Target, an Actinomycetes polyketide cyclase/dehydrase: MRRTLHRSGPASAALVAERYADFARWPEWSPQIRGVETEGERLASGATGTVRGPLGVRVRFRVEQVAGADWSWVVRLGPVRLRLEHGVRALRGGGSVTRLALAGPAPYVLAYEPPARLALARLVRE

Starting design, a 66-residue minibinder: SFLKHMIPLAKFQLKFFQQLAKEAEESGSDDGEDIEDTVKSIKSFLKYLKKQYKKEEKKKKKKKKN

Backbone model:
């Protein structure tokens, strides 16, 4: 299953890109991320690590490609694999629109869609 | 079945986001409406999962009797 979500808001594209790029900021916009364990501090192609969630949940990830403010990553929890494709574009007159495409087994895509919508709202807020 | 595992996950998500909504209200956070919309969406998803689980259990009981 593949679902693509969009949200516009007042944050500049540069601010959204910084929220993507700084792993220490991920808990600010992704409500189920408590922290990120990785060797680098910033988003980069091929970066790997672990996202810490609530109740000690640990999710391994690999960043595929980063091309400016467009990037993708794969997250794994046991046999389940989800691919996430992010991007942001500036809006004329100010603000930005962010997107997220979720790809994977239908039940997990559907389960993460509501939290994902909140994450997009937080990405584009001031 | 898969639904048997997804229902507890959705219930946990619901509790988590309900607490987040309460904290946003108490702190005056400006994303409280978005959090409440998230809670409503999870409630709808959980209701759907429970419906599908009841359908699966009814089918299993019919097969057992046949």

The site comprised a largely nonpolar helical stretch of the target (P107, Y108, L110, A111, P114, P115, L118, A121), a neighbouring patch (P31, Q32, R34, P54, L55) and the basic residues R7, R122 and R125. The binder met it with two helices and their connecting loop. All structures and binding outcomes here were computed, not measured. Each trial edited the incumbent, the best design so far. Below, residues belong to the binder unless marked as the target's.

Trial 1 checked D34P with S41D in silico, and the pair looked like a large downgrade. In helix 2, D34 had formed a salt bridge with target R7, and S41 had rested against target P114. The variant could not be placed reliably. Proline may have distorted the helix while removing the bridge, or aspartate may have suited its nonpolar neighbour poorly.

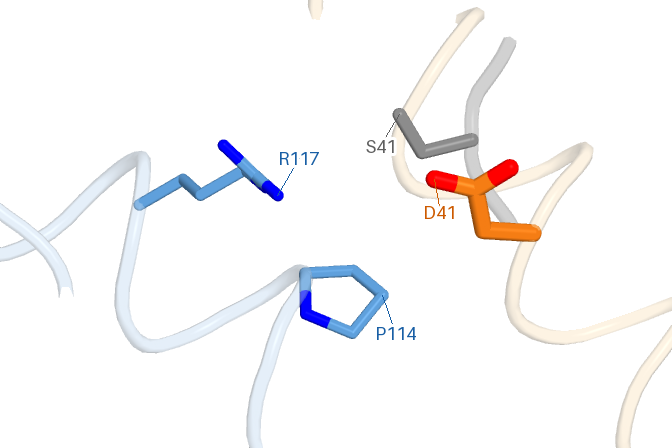
S41D beside target P114 and R117, with the old side chain gray, the new one orange and target residues blue. The close-ups each come from a single predicted structure, whose polar contacts are dashed; the text goes by what most predictions agree on, which may be fewer bonds.

In trial 2, I35V left predicted binding essentially where it was. Both side chains packed from helix 2 against target L118, so the shorter one apparently sufficed, although F16 lost contact with target R34. The starting design remained the incumbent.

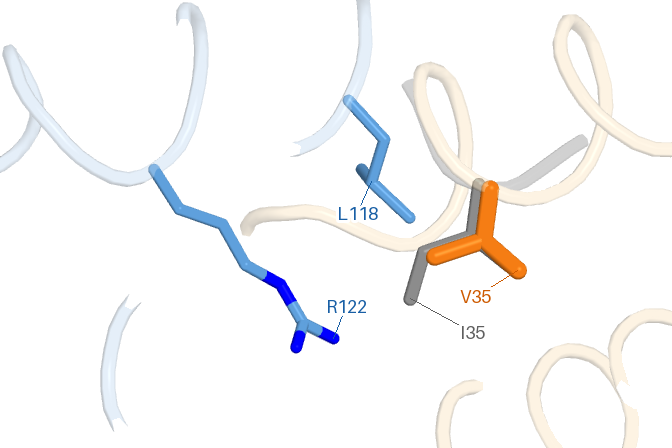
I35V with target L118 and R122.

After F17T and L20D in trial 3, predicted affinity was far lower. In helix 1, F17 had spanned target P31, Q32, P115 and L118, while L20 had grazed target P31, L118 and R122. No dependable binding mode emerged, plausibly because polar replacements could not cover this mostly nonpolar surface, though neither edit was isolated.

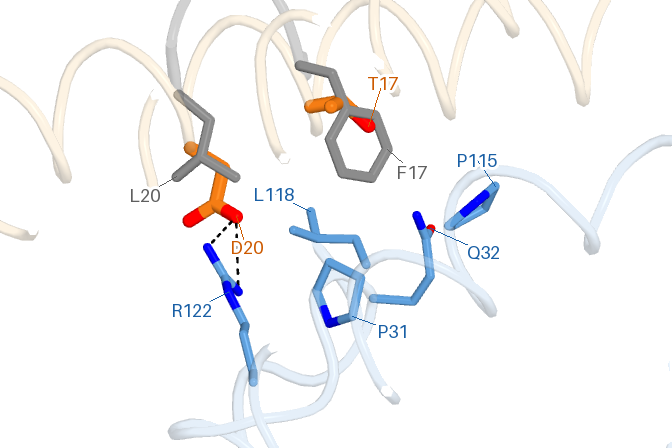
F17T and L20D with target P31, Q32, P115, L118 and R122.

The result for S41G, in trial 4, was improved predicted binding. Serine had packed against target P114, whereas glycine only brushed it. T38 gained contact with target P115, and F16 lost target R34. Removing the side chain may have let helix 2 settle more favorably, despite glycine's usual cost to helices. S41G was carried forward.

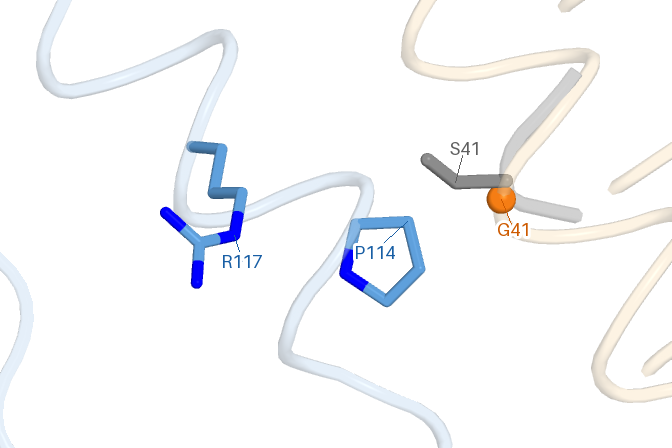
S41G with target P114 and R117.

The F16L variant of trial 5 was predicted to lose much affinity. The ring in helix 1 had covered target P31, Q32 and P54, whereas leucine reached target P54 and L55. Contacts shifted elsewhere too, and D34 lost its bridge to target R7, suggesting that the ring helped position the whole binder.

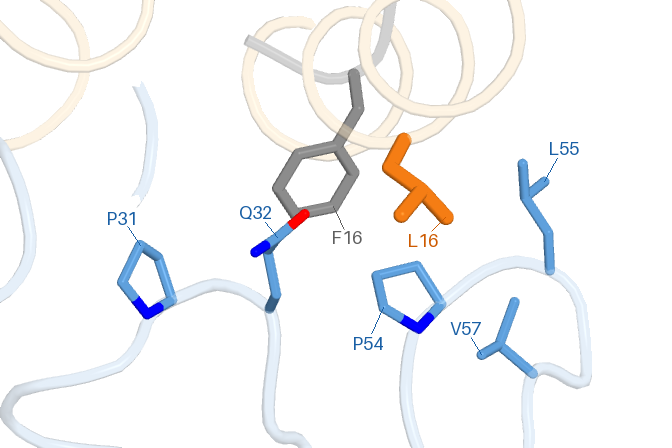
F16L with target P31, Q32, P54, L55 and V57.

Modelled with the target in trial 6, I42S seemed about equal to the incumbent and was not kept. Packing against target P114 dwindled to a light touch, T38 lost target P115, and F2 gained target Y108. Bulk at this helix 2 position appeared dispensable.

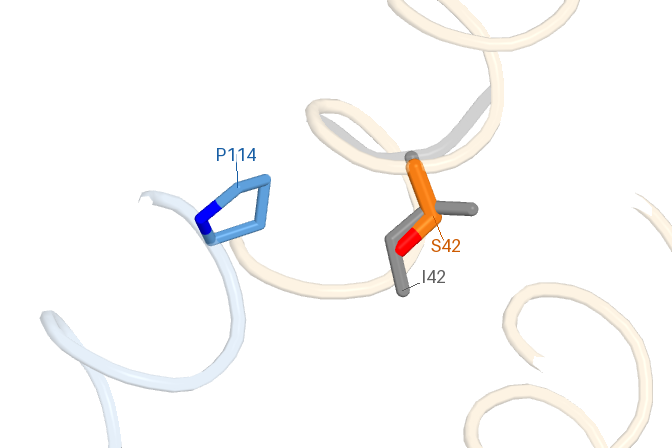
I42S with target P114.

Trial 7 examined M6L with D34S, and the computation indicated a large setback. In helix 1, methionine had contacted target P107 and Y108, but leucine kept only the former. Serine gave up the bridge to target R7 and most contact with target A121. Either loss could have contributed.

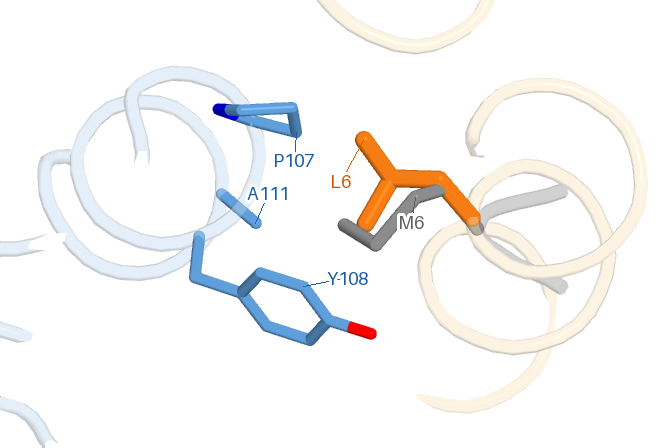
M6L with target P107, Y108 and A111.

In trial 8, F45L pushed predicted binding downward. Both side chains lay against target L110 and A111 from helix 2, so the contacts did not explain the decline. An aromatic ring may have covered this surface more fully.

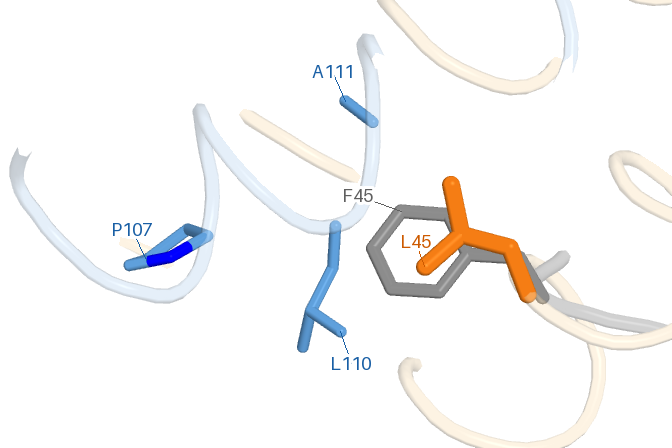
F45L with target P107, L110 and A111.

After D34A in trial 9, computed affinity was lower. Alanine lost the salt bridge with target R7 and the packing against target A121, merely skimming that residue and target L118. This single edit suggested a need for the carboxylate, consistent with the paired trials that placed proline or serine here.

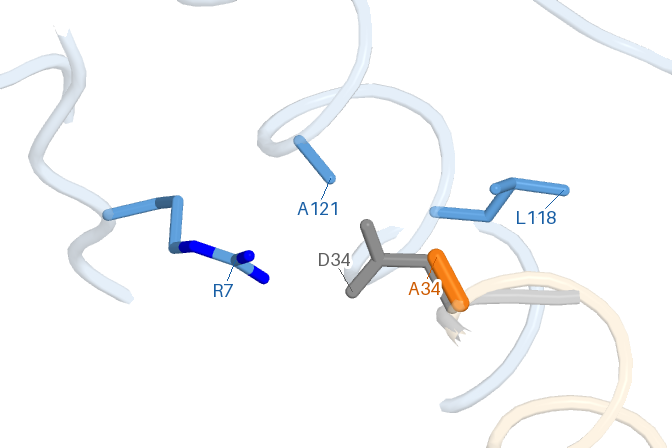
D34A with target R7, L118 and A121.

For I42V with Y48W, trial 10 returned improved predicted binding. Valine preserved the contact with target P114. Further along helix 2, Y48 had lacked a steady partner, whereas tryptophan lay against target P107 and L110. The added nonpolar coverage was a plausible cause, but the edits were not separated. Both entered the incumbent.

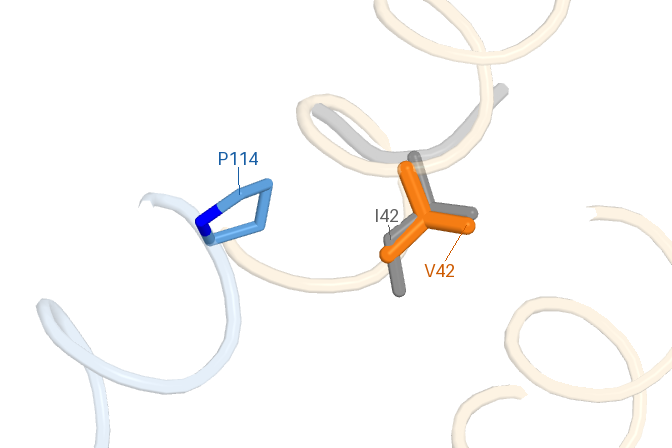
I42V with target P114.

The variant with D31E and T38M, in trial 11, was expected to lose affinity. In the loop, glutamate retained the bridges to target R122 and R125. In helix 2, methionine added target P115 and L118 to threonine's contact with target P114. However, F16 lost target P31 and Q32, and F17 lost target L118, so the longer side chains may have displaced helix 1.

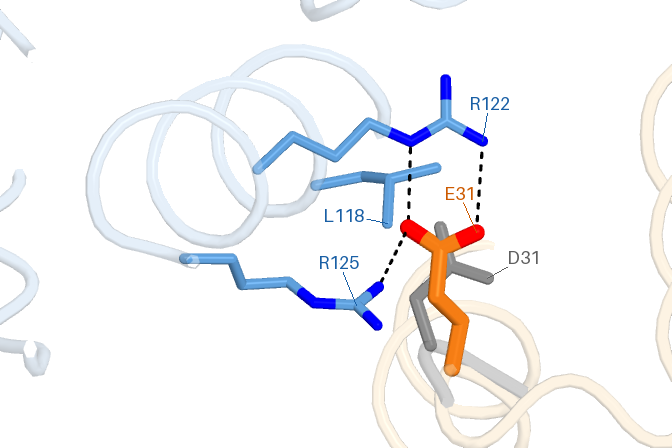
D31E with target L118, R122 and R125.

Modelled in complex in trial 12, the variant with S29A and F45Y seemed a stronger binder. Loop position 29 had no persistent target contact before or after. Tyrosine kept the ring's packing against target P107, L110 and A111 and added a hydrogen bond to the backbone of target P107. That bond may have helped, although a loop effect could not be excluded. Both edits were retained.

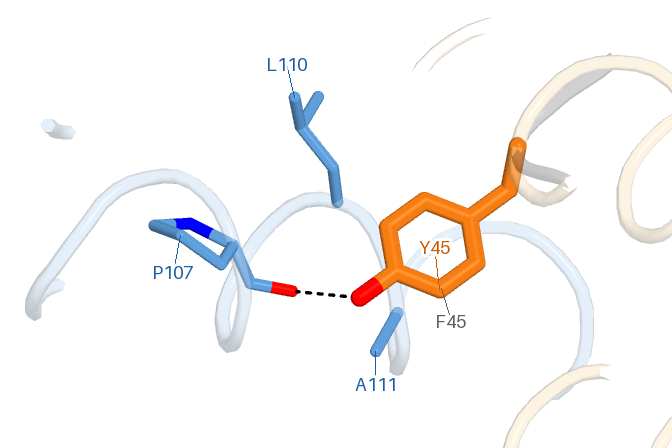
F45Y with target P107, L110 and A111.

Trial 13 checked Q13R in silico, and it looked about neutral. Like glutamine, arginine reached from helix 1 to hydrogen-bond with the backbone of target A111. An additional bond to target Q32 brought no evident benefit, and the incumbent stood.

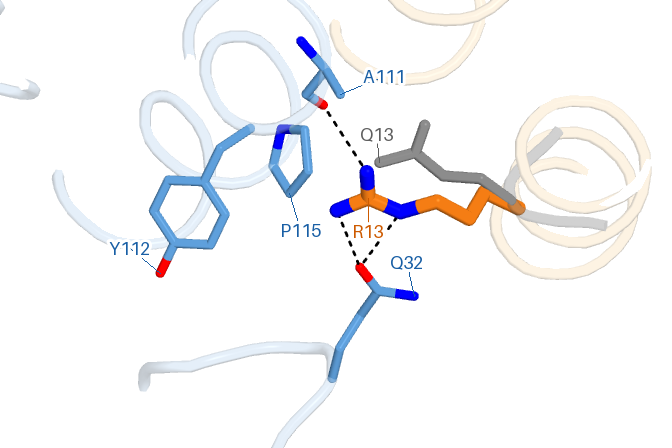
Q13R with target Q32, A111, Y112 and P115.

In trial 14, F2I with Q13R scarcely moved predicted binding, and neither was kept. Early in helix 1, F2 had packed against target P107 and Y108, while isoleucine only grazed the latter. Position 13 lost its bond to target A111. Neither interaction appeared essential.

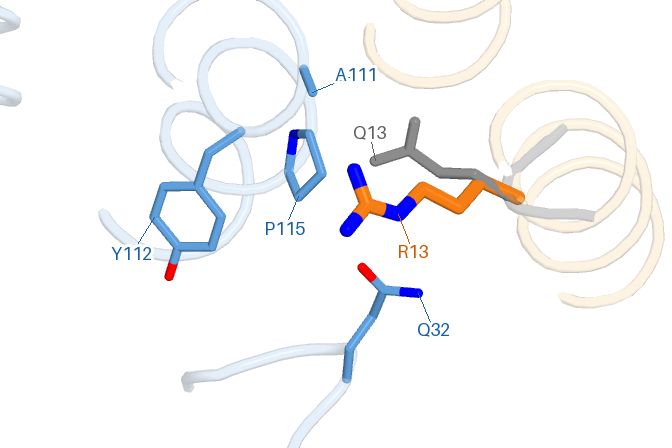
Q13R beside target Q32, A111, Y112 and P115.

After the reversions V42I and Y45F in trial 15, modelled affinity was lower. Both positions kept their packing partners, but the hydrogen bond to target P107 disappeared. Together with trial 12, this pointed toward a useful tyrosine hydroxyl without isolating it.

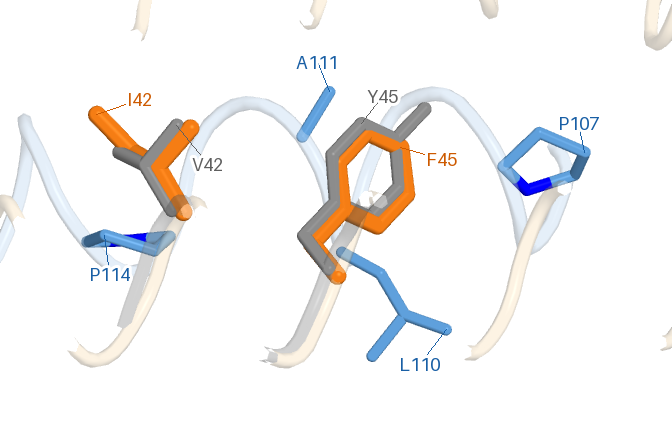
Y45F and V42I with target P107, L110, A111 and P114.

The result for Q13R with E36L, in trial 16, was essentially unaffected predicted binding. Arginine again bonded to target Q32 and the backbone of target A111, while position 36 in helix 2 made no lasting target contact as either residue. Neither edit was adopted.

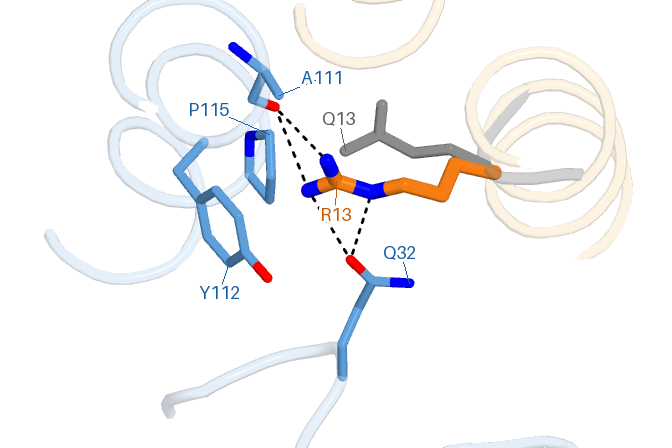
Q13R near target Q32, A111, Y112 and P115.

The best design carried S29A, S41G, I42V, F45Y and Y48W, and was predicted to bind far better than the start, with a confidently modelled interface: SFLKHMIPLAKFQLKFFQQLAKEAEESGADDGEDIEDTVKGVKSYLKWLKKQYKKEEKKKKKKKKN

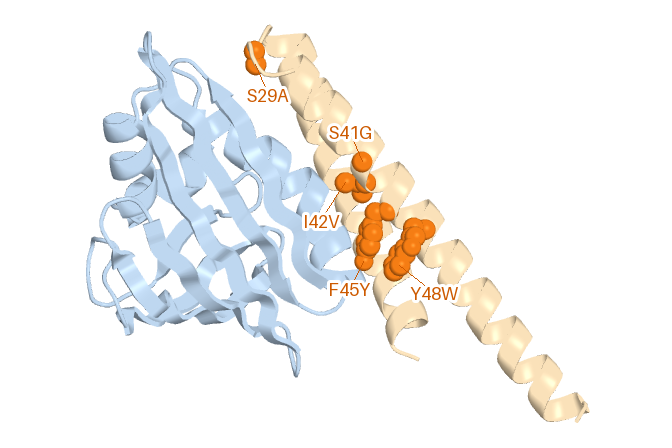
The final complex, with the target pale blue, the binder pale orange and side chains differing from the start as orange spheres.

Overall, the predictions favored aromatic coverage of the target's proline-rich surface. F16 and F17 covered the patch around target P31 and Q32, while Y45 and W48, each introduced alongside another edit, covered target P107 and L110, with Y45 also bonding to the backbone. Acidic residues met the arginines: D34 was favored opposite target R7, and D31 paired with target R122 and R125. Near target P114, glycine was preferred at position 41 and valine sufficed at 42. Positions 2, 13, 35 and 36 tolerated the replacements tried. The predictions disfavored leucine at 16 or 45 and removal of the charge at 34. On the evidence of paired edits, they also disfavored polar residues at 17 and 20 and longer side chains at 31 and 38.